# A helical minibinder against a fibronectin type-III domain

We start with a 63-residue minibinder that lays its first and third helices against the strands and neighbouring loops of its target, a fibronectin type-III domain-containing protein from Euteleosteomorpha.

The target: IGPGLTNITISIECLILHSTAVPTAPPQSVTIQSSTATQLDVTWSPPPLDSQNGDIQGYKIYFWEFQLQNETERLRTMFLPELGVKIKNLTGYTTYMISVAAFNAAGDGPRSPPTRGRTQQAGKGHA

The starting binder: MPLRLEERMTDLLRAAQRGRVSPREARRRFEALAREVRREMPDPDEAEREIAQYAAFLRRILA

Modelled complex:
């Protein structure tokens, strides 16, 4: 076995193993807290280890107003080590749907099932 | 950010990871995309936070 051929073969196999598949399961335990009239706090756990298919680089958080996805959907990207985000500049007393996907070097995995959260009422409780 | 700008940012990062663009070219394209993000996002503080996260990741890729 020649050193040059062995090194090339090993390098090709390493490259293939590191970059061949997107994650196959979504982030787990997506949780939303209604913190203010204009903010929702979202947290999640990584996908199961056997579904990550490489090192997770980060997460994409899709959010939109209930029943208005095409008109209002926005995206926030978070990179490791972040497992949460504060989504700001939201409309008060409004129901949002939130879905999270993990990504690795190969690309994006599936989105979590949409989870519902509602912003607080602006000015409610003011004397 | 708008989905289309996020896709362009992600495409740039992947191109840089794969060595398809030089570090100088990757930084140049990143700055152009950041200008577009600033123009299109209504909250400038949110825009700068998102740009900063992409910038930090790009620096790791190019290091």
């Amino acid at each position: 076995i020649g050193p040059g051929l062995t090194n090339i073969t090993i390098s090709i196999e390493c490259l293939i193993l590191h970059s061949t598949a997107v994650p196959t399961a979504p982030p787990q335990s997506v949780t939303i807290q209604s913190s203010t009239a204009t903010q929702l706090d979202v947290t999640w756990s990584p996908p199961p280890l056997d579904s990550q298919n490489g090192d997770i680089q980060g997460y994409k958080i899709y959010f939109w107003e209930f029943q208005l996805q095409n008109e209002t959907e926005r995206l926030r990207t978070m990179f490791l080590p972040e497992l949460g985000v504060k989504i700001k500049n939201l409309t008060g007393y409004t129901t949002y749907m939130i879905s999270v996907a993990a990504f690795n070097a190969a690309g994006d995995g599936p989105r979590s099932p949409p989870t519902r959260g509602r912003t607080q009422q602006a000015g409610k409780g003011h004397a | 950010m708008p989905l289309r700008l996020e896709e362009r940012m992600t495409d740039l990062l992947r191109a840089a990871q794969r060595g398809r663009v030089s570090p100088r070219e990757a930084r140049r394209r990143f700055e152009a995309l950041a200008r577009e993000v600033r123009r299109e996002m209504p909250d400038p503080d949110e825009a700068e936070r998102e740009i900063a996260q992409y910038a930090a990741f790009l620096r790791r890729i190019l290091a």

On helix 1, Leu3 rests against the target's Tyr62, Glu73 and Leu75, while Glu6 and Arg14 form salt bridges with target Lys60 and Asp108. On helix 3, Glu50 pairs with target Arg76, and Tyr54 and Phe57 meet target Phe79.

Every structure and binding outcome here is predicted, not measured. We compare each mutant with the parent, meaning the best design so far.

## Gln17His and Glu46Tyr

Introducing Gln17His and Glu46Tyr lowers the binder's predicted affinity. In the parent, Gln17 grazes target Gln57 and Ala105, and Glu46 hydrogen-bonds to target Asn89. The mutant cannot be placed reliably, and we cannot separate the two replacements, so we keep the starting design.

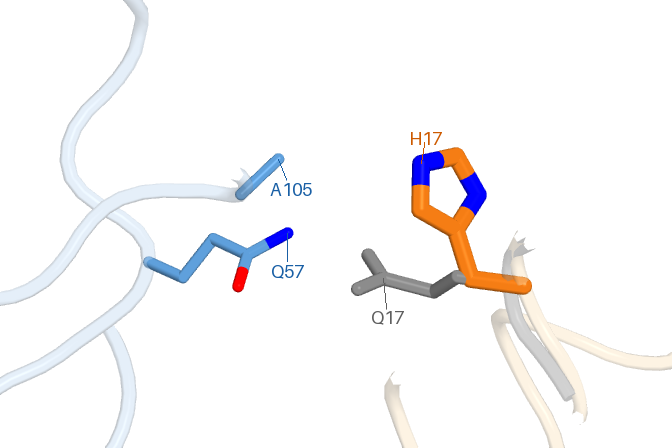
Gln17His is overlaid on the parent's pose, with the old side chain gray, the new one orange, and target Gln57 and Ala105 blue. Here and below, any dashes link polar atoms that lie close in one sampled model; the description keeps to bonds found in a majority of the models.

## Leu13Ile and Phe57Glu

The form with Leu13Ile and Phe57Glu is predicted to perform better than the parent. Binder position 13 gives up its contact with target Phe79, but Glu57 still lies against that ring and adds a hydrogen bond to target Gln57. The binder also gains contacts from Leu3 to target Arg74 and from Arg18 to the backbone of target Ala105. A polar partner may suit the target's glutamine, though either replacement could be responsible. Both carry forward.

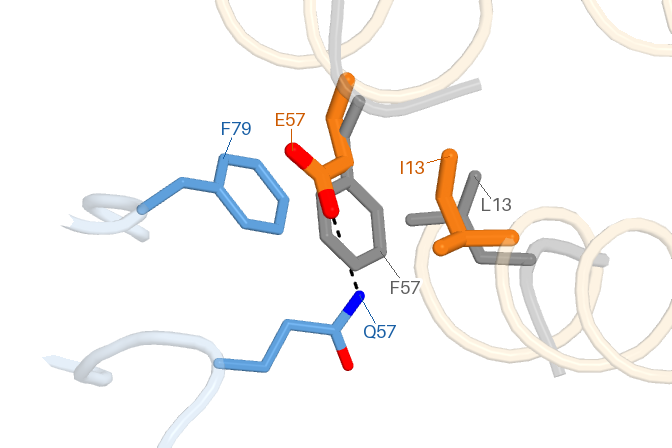
Phe57Glu and Leu13Ile appear with target Gln57 and Phe79.

## Asp43Glu and Tyr54Phe

With Asp43Glu and Tyr54Phe in place, modelled binding is stronger than the parent's. Notice that each gives up a hydrogen bond, to target Asn89 and Thr77 respectively. The binder's loop residue Glu43 still touches target Asn89, Phe54 nestles against target Thr77 and Phe79, and Glu6 now leans on that threonine too. Perhaps close packing is worth more here than the tyrosine hydroxyl. This mutant becomes the parent.

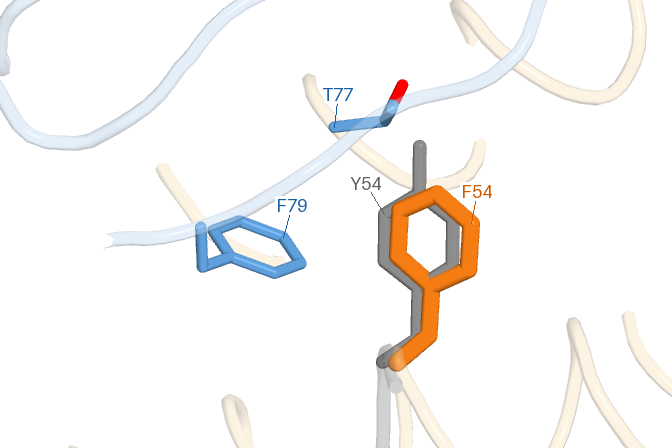
Tyr54Phe is shown beside target Thr77 and Phe79.

## Glu6Lys and Ile61Val

Glu6Lys with Ile61Val yields a binder expected to grip far less firmly. The parent's Glu6 runs along target Leu75, Arg76 and Thr77, hydrogen-bonding to the threonine, while its Ile61 only brushes target Gln57. No dependable pose emerges, but lysine may be unwelcome near the target's positive Arg76 and Lys60. The parent stays.

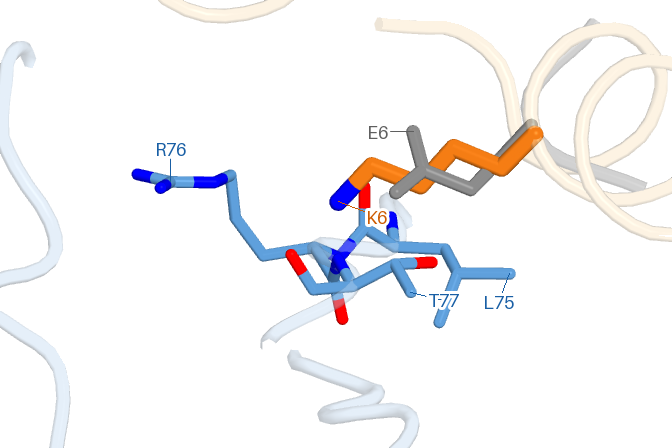
Glu6Lys is overlaid on the parent's pose beside target Leu75, Arg76 and Thr77.

## Leu3Glu and Glu57Leu

Introducing Leu3Glu and Glu57Leu sharply lowers computed affinity, and we keep neither. The first puts a charge where leucine covers target Tyr62 and Glu73 through Leu75. The second removes the group that hydrogen-bonds to target Gln57. Either could be costly, though the mutant's own contacts are uncertain.

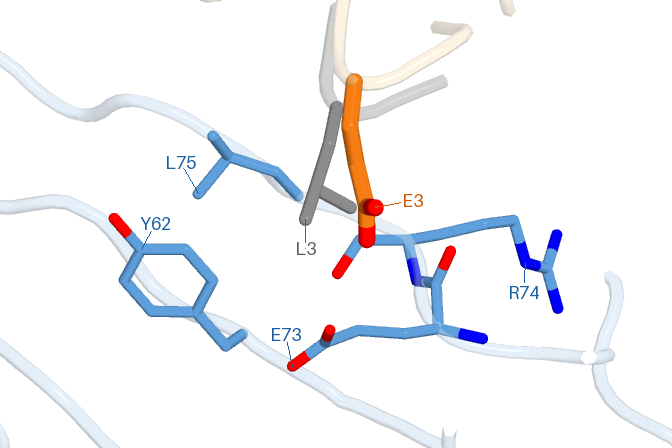
Leu3Glu is overlaid on the parent's pose with target Tyr62, Glu73, Arg74 and Leu75.

## Glu6Lys and Phe54Leu

The form with Glu6Lys and Phe54Leu is predicted to perform far worse than the parent, which we retain. There is no trustworthy complex to inspect. Besides reversing the charge beside target Arg76, this mutant removes the ring that meets target Thr77 and Phe79, and leucine may fill that space poorly.

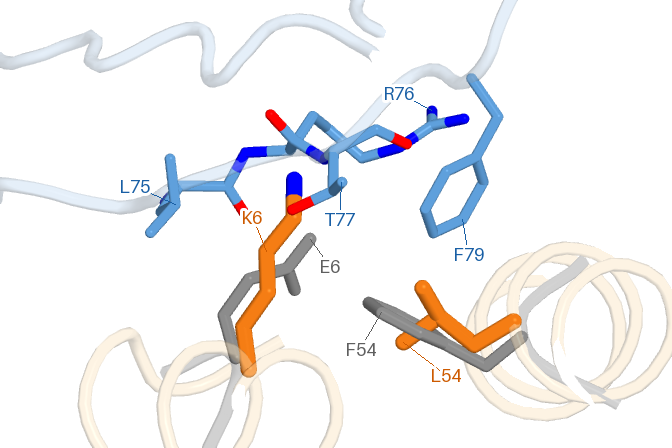
Glu6Lys and Phe54Leu are overlaid on the parent's pose near target Leu75, Arg76, Thr77 and Phe79.

## Gln53Asp and Ile61Arg

With Gln53Asp and Ile61Arg in place, predicted binding is weaker. The parent's Gln53, on helix 3, hydrogen-bonds to the target's Arg76 and Thr77 backbone and touches its Met78. Asp53 trades all this for a salt bridge to target Arg76, while Arg61 settles against target Gln57. The shorter side chain may sacrifice useful reach along the strand. We keep the parent.

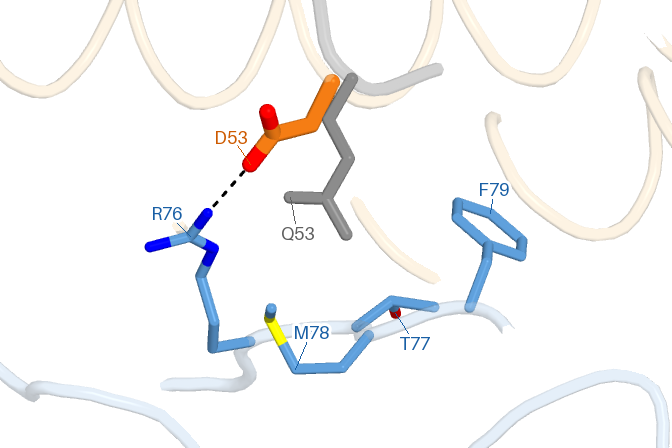
Gln53Asp appears with target Arg76, Thr77, Met78 and Phe79.

## Glu46Tyr

Glu46Tyr alone yields a binder expected to grip far less firmly, so we drop it. This time the replacement is isolated. The binding geometry is unresolved, but a bulky ring seems a poor substitute for the glutamate that hydrogen-bonds to target Asn89.

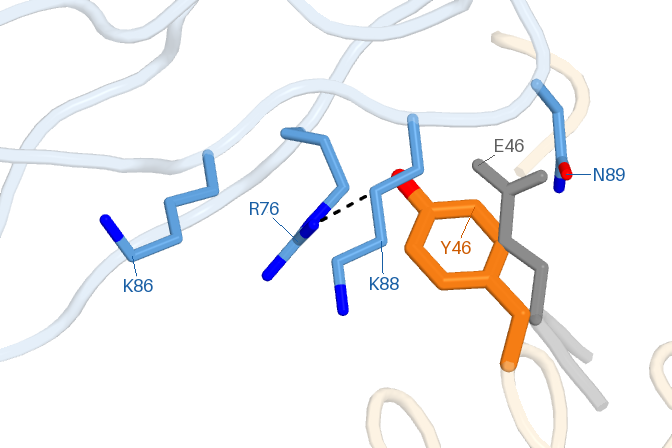
Glu46Tyr is shown with target Arg76, Lys86, Lys88 and Asn89.

## Glu6Lys and Thr10Gly

Introducing Glu6Lys and Thr10Gly greatly lowers predicted affinity and leaves no convincing pose, so the parent stands. Its Thr10 hydrogen-bonds to target Lys60 and touches target Thr77; glycine removes that side chain and may loosen helix 1. Lysine at binder position 6 again accompanies a large drop, but always with another replacement.

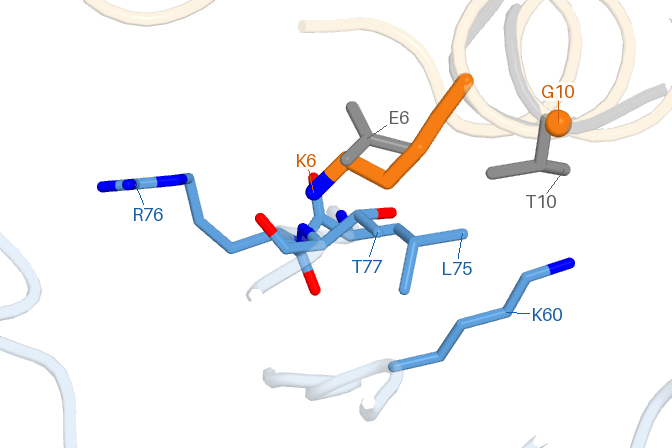
Glu6Lys and Thr10Gly are overlaid on the parent's pose with target Lys60, Leu75, Arg76 and Thr77.

## Leu3Gln and Thr10Tyr

The form with Leu3Gln and Thr10Tyr performs far worse in the prediction and is set aside. With its placement unclear, we reason from the parent: glutamine may be too polar for the patch around target Leu75, and tyrosine too large beside target Lys60.

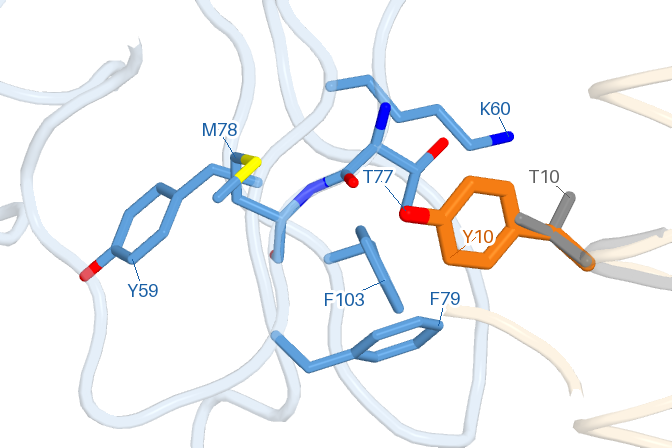
Thr10Tyr is overlaid on the parent's pose among target residues including Lys60, Thr77, Phe79 and Phe103.

## Ile13Arg and Arg14Gln

With Ile13Arg and Arg14Gln in place, computed binding is much weaker, and neither is kept. The parent's Ile13 hardly reaches target Gln57, but its Arg14 engages the target's Asp108 and Ala105 backbone. Glutamine cannot preserve that salt bridge, a plausible cost, although we have no reliable structure to check.

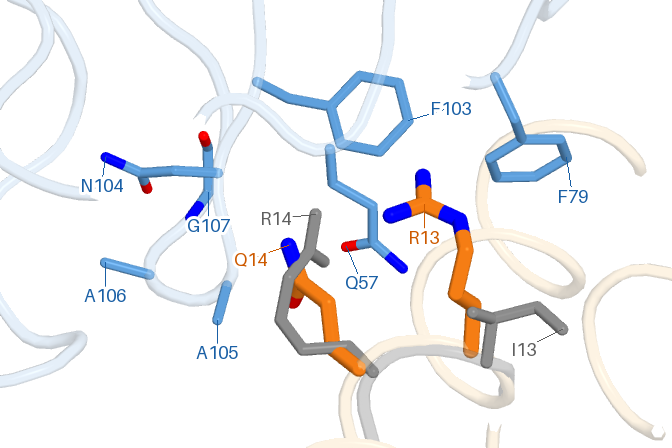
Arg14Gln and Ile13Arg are overlaid on the parent's pose near target Gln57, Phe79 and Phe103 through Gly107.

## Glu43Asp and Glu50Asp

Glu43Asp with Glu50Asp yields a binder predicted to grip much less firmly, so both glutamates stay. The replacements keep the charges but shorten the side chains. Binder Asp43 only skims target Asn89, while Asp50 retains its packing and salt bridge with target Arg76. These small changes do not explain so large a drop.

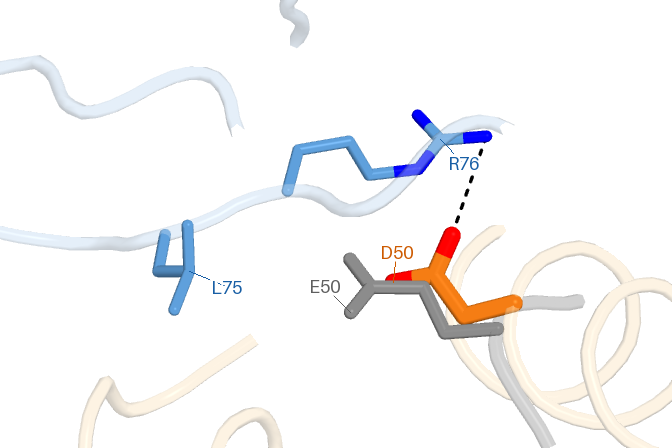
Glu50Asp appears beside target Leu75 and Arg76.

## Gln17Met

Introducing Gln17Met greatly lowers modelled affinity, and we keep glutamine. Methionine touches target Gln57 but loses the hydrogen bond to it, and binder Thr10 also loses its bond to target Lys60. Mere contact seems unable to replace the polar pairing here.

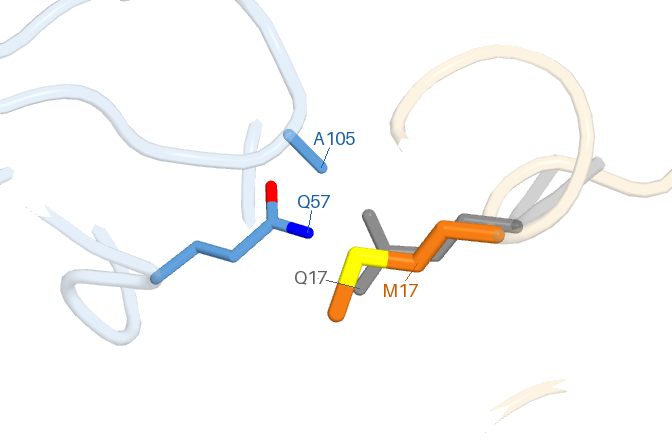
Gln17Met is shown with target Gln57 and Ala105.

## Leu3Ser and Arg18Gln

The form with Leu3Ser and Arg18Gln is expected to perform far worse, leaving the parent unchanged. Its pose is doubtful, but serine probably covers little of the patch around target Leu75, and glutamine may fall short of the target's Ala105 backbone, which arginine reaches.

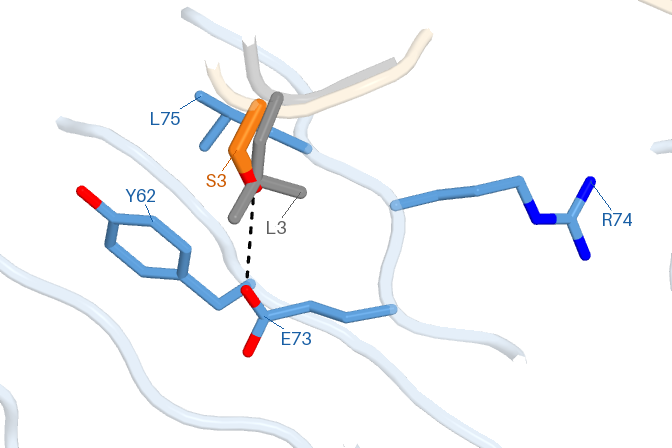
Leu3Ser appears with target Tyr62, Glu73, Arg74 and Leu75.

## Glu46Arg

With Glu46Arg in place, predicted binding is far weaker, and we retain glutamate. No clear pose emerges. Like tyrosine, arginine removes the carboxylate that hydrogen-bonds to target Asn89, which suggests that this loop, with its positive Lys88, prefers an acidic partner.

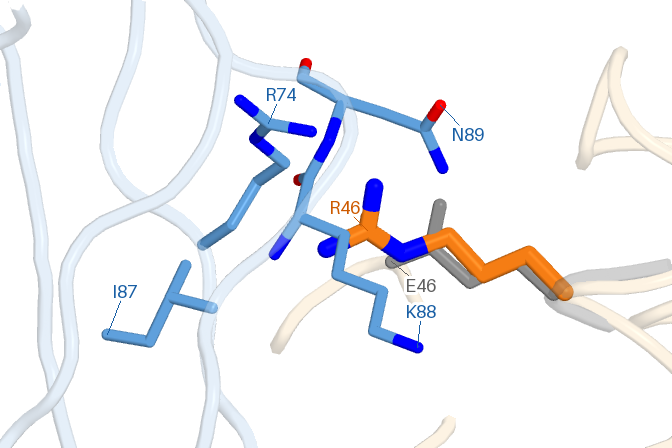
Glu46Arg is overlaid on the parent's pose near target Arg74, Ile87, Lys88 and Asn89.

## Glu6Ala

Glu6Ala yields a binder predicted to grip far more firmly, and we adopt it. Alanine gives up glutamate's contacts with target Arg76 and Thr77, hydrogen bonds included, and touches only target Leu75. Those losses do not explain the gain. Perhaps a small, helix-friendly residue avoids the cost of burying a long, charged side chain, which would also fit the lysine results.

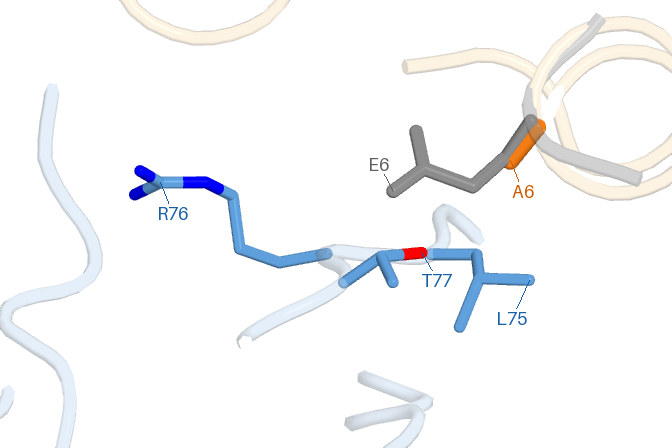
Glu6Ala is shown beside target Leu75, Arg76 and Thr77.

## Leu13Ile, Phe57Glu, Asp43Glu, Tyr54Phe and Glu6Ala together

These replacements give the best design overall, with a confidently modelled interface and far better predicted binding than the start.

Its sequence: MPLRLAERMTDLIRAAQRGRVSPREARRRFEALAREVRREMPEPDEAEREIAQFAAELRRILA

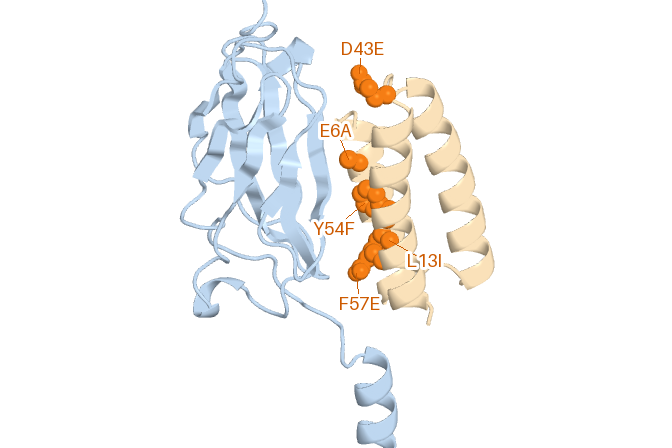
The whole complex shows the target in pale blue and the binder in pale orange, with side chains that differ from the start as orange spheres.

So what does this target want? On helix 1, the predictions favor hydrophobic Leu3 and small Ala6 against target Leu75. Polar partners lie alongside: Glu7 and Thr10 for target Lys60, Gln17 for target Gln57, and Arg14 and Arg18 for the target loop spanning Ala105 to Asp108.

On helix 3, they favor acidic Glu46 at target Asn89, Glu50 and Gln53 at target Arg76, aromatic Phe54 against target Phe79, and Glu57 reaching target Gln57.

The clearest evidence comes from single replacements, which favor alanine over glutamate at binder position 6 and argue against methionine at 17 and tyrosine or arginine at 46. More tentatively, the paired mutants suggest avoiding a polar residue at 3, lysine at 6, shorter acids at 43 and 50, and loss of the arginines at 14 and 18.